# Substitutions in a nanobody directed at CutA

The surface that this nanobody covers on CutA, a bacterial divalent-cation tolerance protein, has three parts: strands bearing aromatic and acidic side chains, the end of a helix that runs into a loop with exposed backbone, and the start of another helix.

Target sequence: MGANCSEVVVFVTAATAEEAERLGLIIVESRLAACANVLNGIRSIFRWENKVNVENECLMLIKTTLERYPELEAVIRRHHSYSIPEIIALPVIAGSAPYLKWVRDETRK

Starting binder sequence: QVQLVESGGGSVQAGGSLRLSCAASGNIVRRSTMGWFRQGPGKEREGVASIDGVDGRTYYTDSVKGRFTISQDNAKNTIYLQMNSLKPEDTAMYFCAGFKFLEDYDWDNVIVYYWGRGTQVTVSS

Co-folded model of the target and the binder:
């Protein structure tokens, strides 16, 4: 299976749904993303400063393109309240053609 | 929703001390830059002190250096501002904020994500 992935899903965590929605609006309005889904009520379990922490957070699933990803990351880092936010991209290896076309069309400058 | 609630404001004579507290309703203190801004009568809001929740680095506006100390208590999701040697010019509404410096410690170049309602500090001569 080829790794020809022009579309990506970007995972971003935020402190609250309000923050996630604010970030989502910024990136969609600027055509850095076609869509941002906001999932409230996630539980984040992670090691930090030699302790396992459990926190309530919000998860964003962002649909965009690999071409737009560098600017998307920069804009999210600039507006994100965390000093070190989680921002990772996963390739879309398959998807419905009309949907993926829509993602590409809505992320053109 | 993140809410920031300040307390500890009041009236004090010049030379006195006050300690402000700001409790956050979300677990943002240890993950964000937090700080204090103030607005005196007829003045623009100005930065006072900041603390980086990740590495604990602090930064102060020049007029308060040596007199004010910002600190954090991550277990209580709270920051504090210890204000010593208060002067009449410190009279202001003090606001807790979660924010980010866009330029290295440039108070004129910040993005503020969360504001508190403010607490009044009045210093009489």

None of these binders has been made or assayed, so every structure and binding effect is a prediction. Residues are numbered sequentially along each chain, without an antibody numbering scheme. Each step is compared with the parent sequence, the best design up to that point.

## Step 1: Arg30 to Tyr

Once Arg30 is changed to Tyr, binding is expected to stay level with the parent sequence. In CDR1, the arginine rests against target Trp48 and Asn53, hydrogen bonds to Asn53 and forms a salt bridge with Glu55. Tyrosine instead lies against target Phe46, Trp48 and Glu55, hydrogen bonding to the last, while binder Arg31 gains a hydrogen bond to target Tyr82. The new contacts may simply offset the lost charge pair. Arg30 stays.

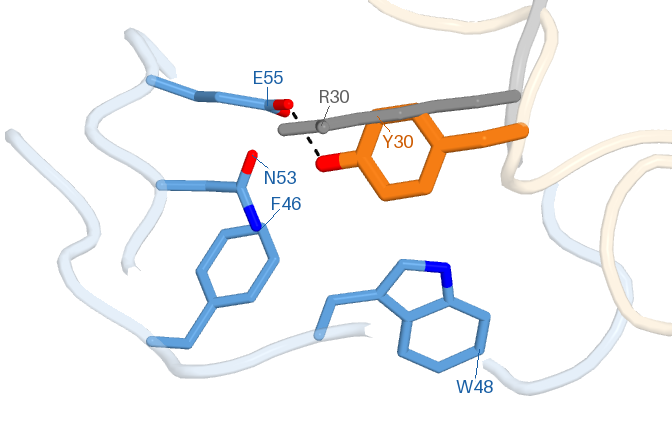
Arg30 to Tyr, with the old side chain in gray, the new in orange, and target Phe46, Trp48, Asn53 and Glu55 in blue. Only one of the repeated predictions is pictured each time, with dashes for its possible hydrogen bonds; the text counts only contacts that most of the models share.

## Step 2: Arg30 to Ser, Lys100 to Arg, Tyr113 to Asp

With these substitutions, predicted binding goes down. In CDR3, Lys100 hydrogen bonds to the backbone of target Arg77, His80 and Tyr82. Binder Tyr113 lies against target Arg22, His79, His80 and Ser81 and bonds to the backbone of both histidines. The variant cannot be placed reliably on CutA, and this step alone does not show which change is responsible.

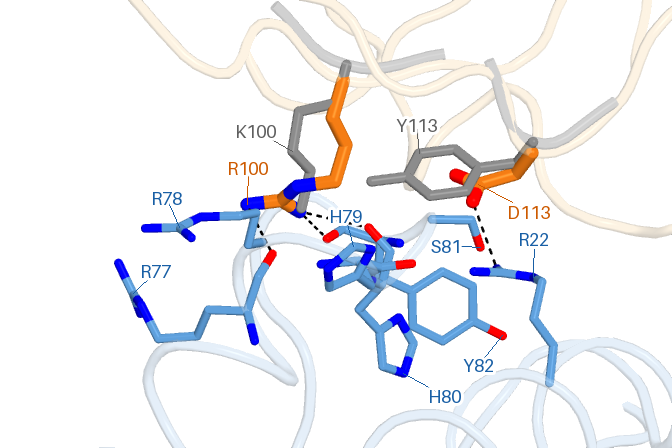
Tyr113 to Asp and Lys100 to Arg, with target Arg22 and Arg77 through Tyr82.

## Step 3: Lys100 to Arg

Introduced alone, Lys100 to Arg compromises the predicted affinity. No dependable complex emerges, so this substitution could account for the preceding loss. Positive charge is evidently insufficient here: the compact ammonium group of lysine probably fits among the target's backbone carbonyls in a way that a broad, flat guanidinium cannot.

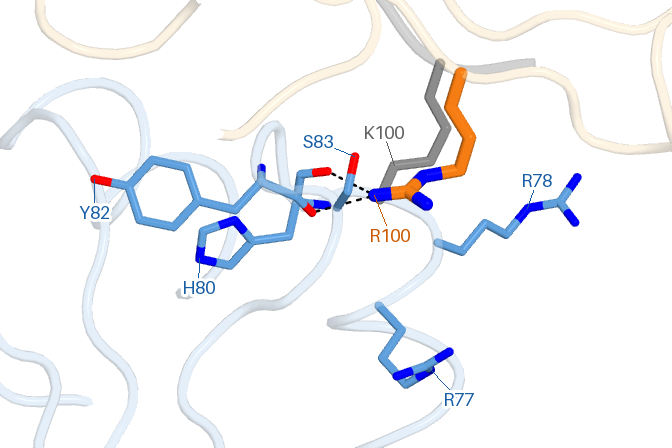
Lys100 to Arg, with target Arg77, Arg78, His80, Tyr82 and Ser83.

## Step 4: Thr33 to Gln, Asp52 to Thr, Tyr113 to Lys

According to the structural model, these substitutions decrease binding, and the binder's position becomes uncertain. Thr33 in CDR1 and Asp52 in CDR2 only graze target Ser83 in the parent sequence. Losing the Tyr113 ring and placing a positive charge near target Arg22 is therefore the likelier cause, although it is not isolated.

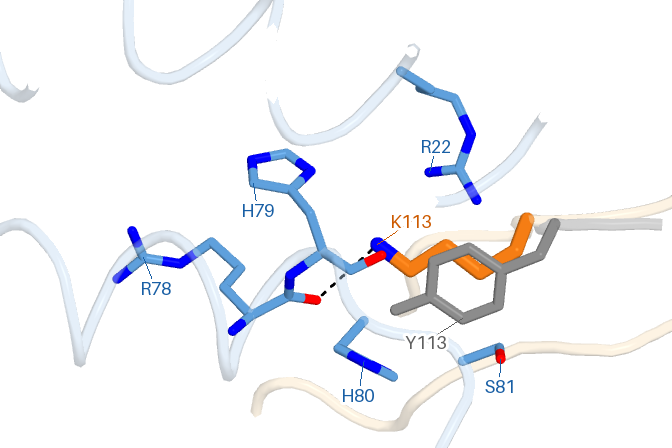
Tyr113 to Lys, with target Arg22 and Arg78 through Ser81.

## Step 5: Arg30 to Tyr, Arg31 to Trp, Lys100 to Phe

Once these three positions are aromatic, binding is expected to decrease. Arg31 in CDR1 forms salt bridges with target Glu55 and Glu57, leans on Tyr82 and shares a main-chain hydrogen bond with Ser83. The variant's contacts cannot be assigned, but tryptophan cannot supply those salt bridges, nor phenylalanine the side-chain hydrogen bonds of Lys100. Since Tyr30 alone is neutral, suspicion falls on these two.

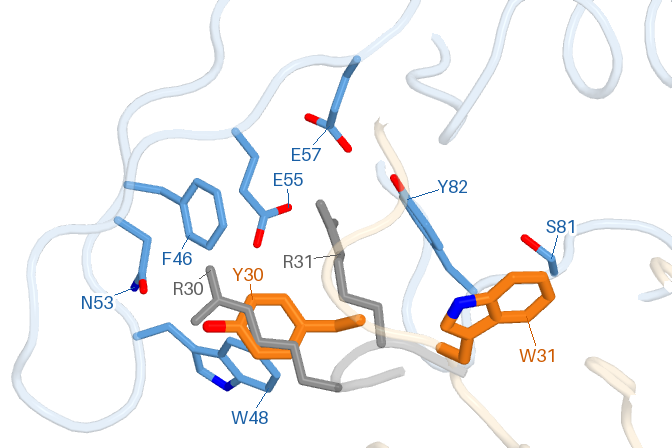
Arg31 to Trp and Arg30 to Tyr, overlaid on the parent complex near target Phe46, Trp48, Glu55, Glu57 and Tyr82.

## Step 6: Arg30 to Ser

With Arg30 to Ser alone, predicted binding goes up. Serine exchanges the arginine's contacts for a hydrogen bond to target Trp48, and its neighbours adjust. Binder Asn27 gains a hydrogen bond to target Asn53, and binder Arg31 gains contact with target Phe46 and a hydrogen bond to Tyr82. In return, Arg31 loses its salt bridge to target Glu55, and Tyr113 its contact with target Arg22. A small polar residue may let CDR1 settle against the strands better than arginine or tyrosine does. Ser30 is carried forward.

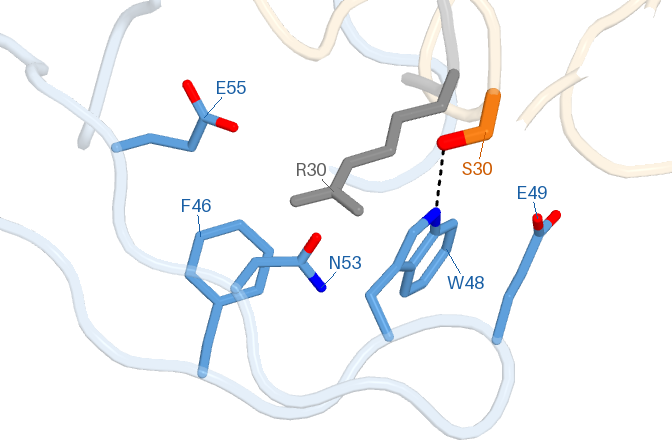
Arg30 to Ser, with target Phe46, Trp48, Glu49, Asn53 and Glu55.

## Step 7: Ser32 to Ile, Phe99 to Ile, Ile111 to Leu

Introduced together, these substitutions improve the predicted affinity. In CDR1, Ser32 hydrogen bonds to the backbone of target Ser81, whereas isoleucine presses against both Ser81 and Tyr82. In CDR3, position 99 has no stable target contact in either form, and position 111 meets target His79 in both. Added nonpolar contact at position 32 is a plausible explanation, but the gain belongs to the group. All three enter the parent sequence.

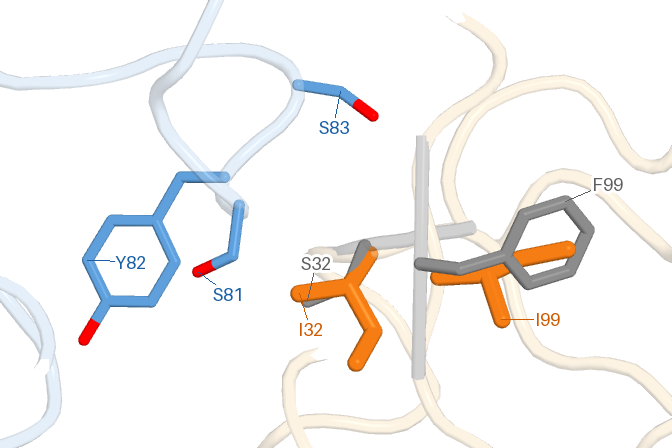
Ser32 to Ile and Phe99 to Ile, with target Ser81, Tyr82 and Ser83.

## Step 8: Tyr105 to Asp

According to the model, Tyr105 to Asp leaves binding essentially unaffected. Neither side chain at this CDR3 position makes lasting contact with CutA, which may explain why so large a chemical change is tolerated. Binder framework residue Asn74 loses contact with target Glu49 at no evident cost. Tyr105 is retained.

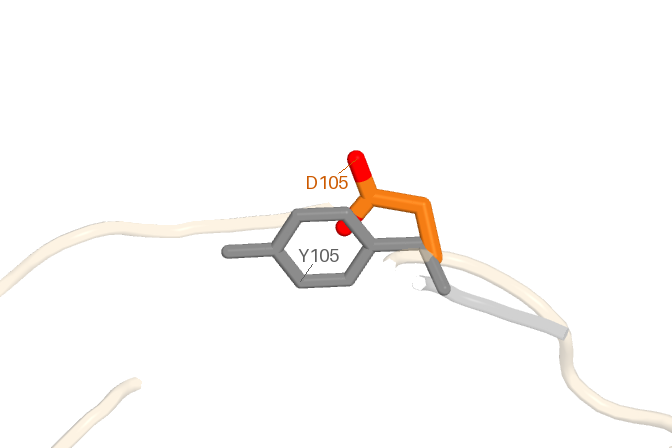
Tyr105 to Asp, with no target residue near enough to be drawn.

## Step 9: Leu102 to Asp, Glu103 to Trp, Tyr113 to His

Once these CDR3 substitutions are made, binding is expected to fall far below that of the parent sequence. Target Arg78 initially has binder Leu102 against it and a salt bridge from binder Glu103. Asp102 takes over the salt bridge, while Trp103 finds no stable partner. His113 keeps the contacts with target Ser81 and the His79 backbone, but trades contact with Glu19 for a hydrogen bond to Arg22. The new polar contacts apparently do not repay the lost packing.

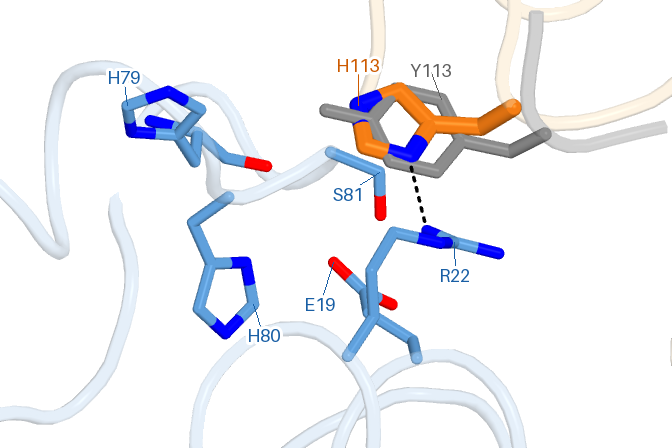
Tyr113 to His, with target Glu19, Arg22, His79, His80 and Ser81.

## Step 10: Leu102 to Lys, Tyr113 to Ile, Tyr114 to Arg

With this set, predicted binding drops sharply, and no reliable binding mode remains. Lys102 would bring a like charge toward target Arg78. CDR3 also loses two rings, Tyr113 against target Glu19 and Ser81, and Tyr114 against target Thr16. Both repulsion and lost surface may contribute.

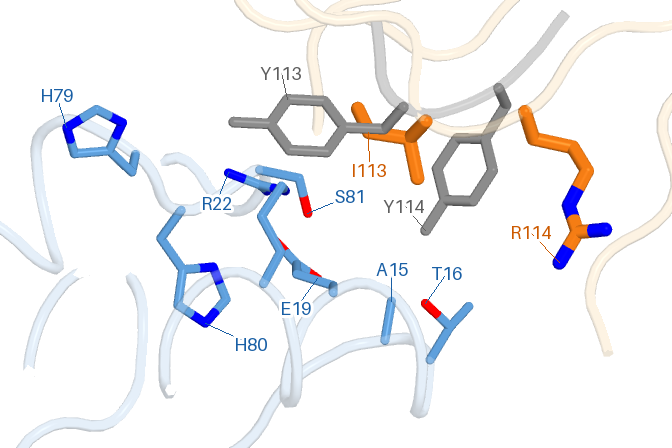
Tyr113 to Ile and Tyr114 to Arg, with target Thr16, Glu19, Arg22 and His79 through Ser81.

## Step 11: Ile32 to Tyr, Val54 to Lys, Leu102 to Lys

Introduced into the binder, these substitutions severely compromise the computed affinity. Each replaces an aliphatic contact: Ile32 with target Ser81 and Tyr82, Val54 of CDR2 with target Trp48 and Ser83, and Leu102 with target Arg78. Tyrosine may be too bulky and the lysines costly to bury, but the modelled complex is too uncertain to confirm either idea.

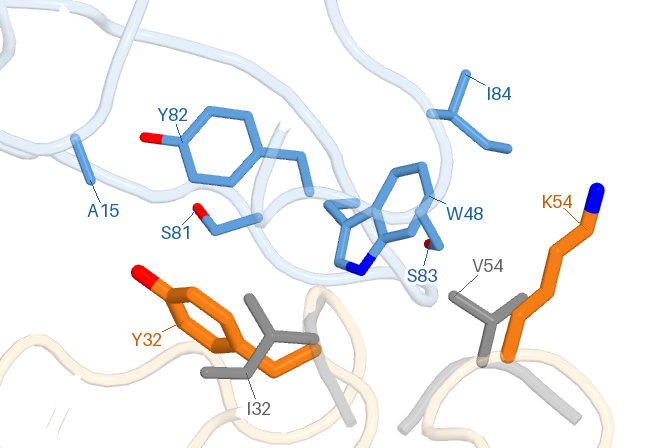
Ile32 to Tyr and Val54 to Lys, with target Trp48 and Ser81 through Ile84.

## Step 12: Arg31 to Met, Ile32 to Gly, Leu102 to Gln

According to the model, this combination greatly decreases binding and leaves the binder without a clear orientation. Arg31 now lies against target Phe46, Trp48 and Tyr82 and pairs with Glu57, a salt bridge that methionine cannot form. Glycine removes the side chain at position 32 and may loosen CDR1, while glutamine offers target Arg78 a more polar partner than leucine.

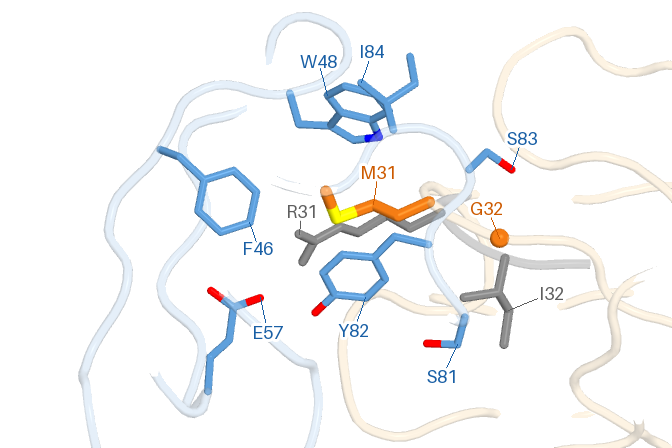
Arg31 to Met and Ile32 to Gly, with target Phe46, Trp48, Glu57, Ser81 and Tyr82.

## Step 13: Leu102 to Glu, Leu111 to Val, Tyr114 to Leu

Once these changes are in place, binding is expected to decrease steeply, and the new contacts cannot be established. Glutamate could in principle pair with target Arg78, but that possibility does not rescue the variant. The smaller Val111 and Leu114 may fall short of target His79 and Thr16, respectively.

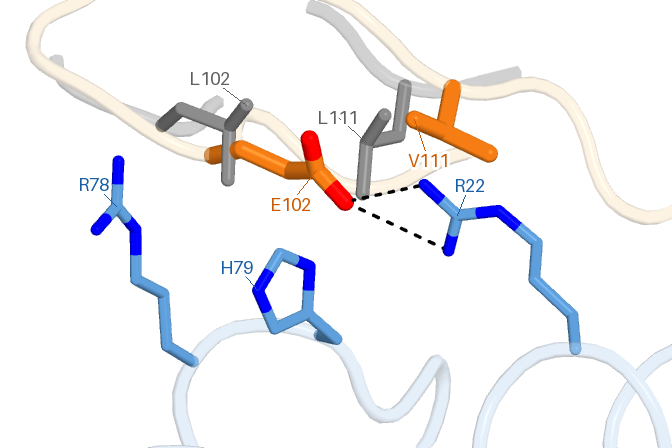
Leu102 to Glu and Leu111 to Val, with target Arg22, Arg78 and His79.

## Step 14: Ser30 to Ala, Lys100 to Glu, Tyr113 to His

With these substitutions, predicted binding goes down by a wide margin, and no trustworthy placement is found. Alanine lacks the hydroxyl that serine can offer target Trp48, and histidine shrinks the ring at position 113. Glutamate cannot donate the hydrogen bonds that Lys100 makes to the backbone of target Arg77 and His80. Given step 3, this charge reversal is a likely contributor.

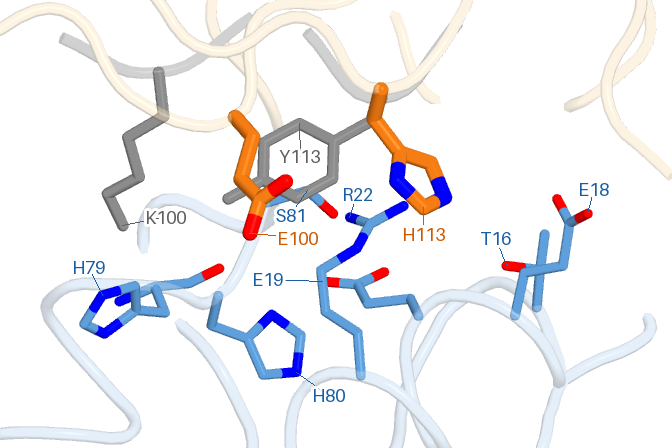
Lys100 to Glu and Tyr113 to His, overlaid on the parent complex near target Glu19, Arg22 and His79 through Ser81.

## Step 15: Gly26 to Asn, Asp52 to Leu, Val110 to Ile

Introduced together, these substitutions improve the predicted affinity. In CDR1, Gly26 brushes target Glu55, and Asn26 lightly meets target Ala15 and Asn56. Position 52 still only grazes target Ser83, and position 110 in CDR3 remains without a stable target contact. Elsewhere, binder Tyr113 gains packing against target His80, while binder Asn74 loses packing against target Glu49. These small shifts do not clearly explain the gain. All three substitutions are carried forward.

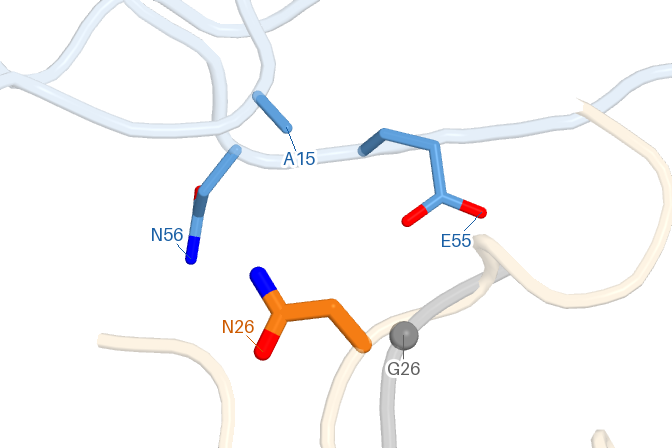
Gly26 to Asn, with target Ala15, Glu55 and Asn56.

## Step 16: Asn27 to Asp, Ser30 to Leu, Tyr114 to Asp

According to the model, these substitutions strongly decrease binding, leaving no well-defined complex. Binder Asn27 hydrogen bonds to target Asn53 and Glu55, and aspartate would probably be repelled by the latter. Leucine removes the serine hydroxyl beside target Trp48, and Asp114 removes the ring against target Thr16. Their separate effects are unknown, and none is kept.

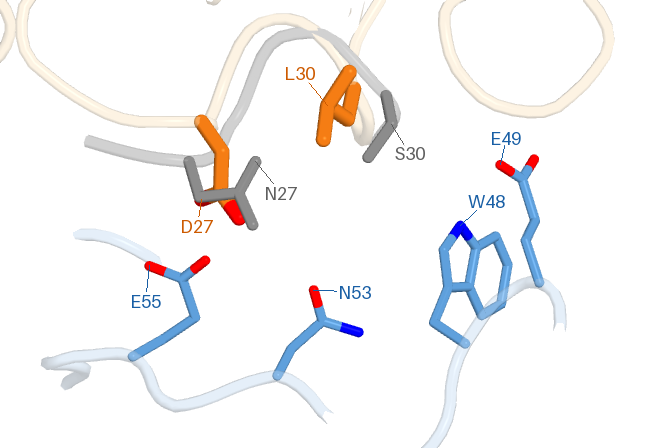
Asn27 to Asp and Ser30 to Leu, with target Trp48, Glu49, Asn53 and Glu55.

## The resulting design

The best design is that of step 15, which combines Gly26 to Asn, Arg30 to Ser, Ser32 to Ile, Asp52 to Leu, Phe99 to Ile, Val110 to Ile and Ile111 to Leu. It is predicted to bind far better than the starting nanobody, and its interface is modelled with moderate confidence.

Final binder sequence: QVQLVESGGGSVQAGGSLRLSCAASNNIVSRITMGWFRQGPGKEREGVASILGVDGRTYYTDSVKGRFTISQDNAKNTIYLQMNSLKPEDTAMYFCAGIKFLEDYDWDNILVYYWGRGTQVTVSS

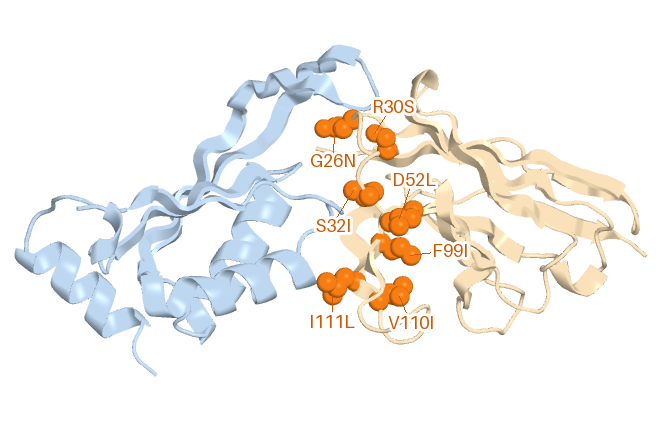
The whole final complex, with CutA in pale blue, the binder in pale orange and side chains that differ from the start as orange spheres.

## What CutA asks of a binder

Along the target's strands, the predictions favor a polar CDR1: a neutral amide at position 27 for target Asn53 and Glu55, a small hydroxyl side chain at 30 for target Trp48, and arginine at 31 to pair with target Glu57 beside Phe46 and Tyr82. Ser30 is the only improvement traced to a single substitution. Nearby, the aliphatic Ile32 and Val54 cover target Ser81 through Ser83 and Trp48.

Where the target's helix ends, the predictions favor lysine at binder position 100 to bond with exposed backbone, a role that even arginine fails to fill. They also favor leucines at 102 and 111 against target Arg78 and His79, and tyrosines at 113 and 114 against target Glu19, His80, Ser81 and Thr16, although these preferences rest on grouped substitutions.

The changes to avoid are replacing Lys100, removing the charge of Arg31, and exchanging packed leucines or tyrosines for charged residues. Predicted binding falls in every variant that does so, even when the new charge complements the target.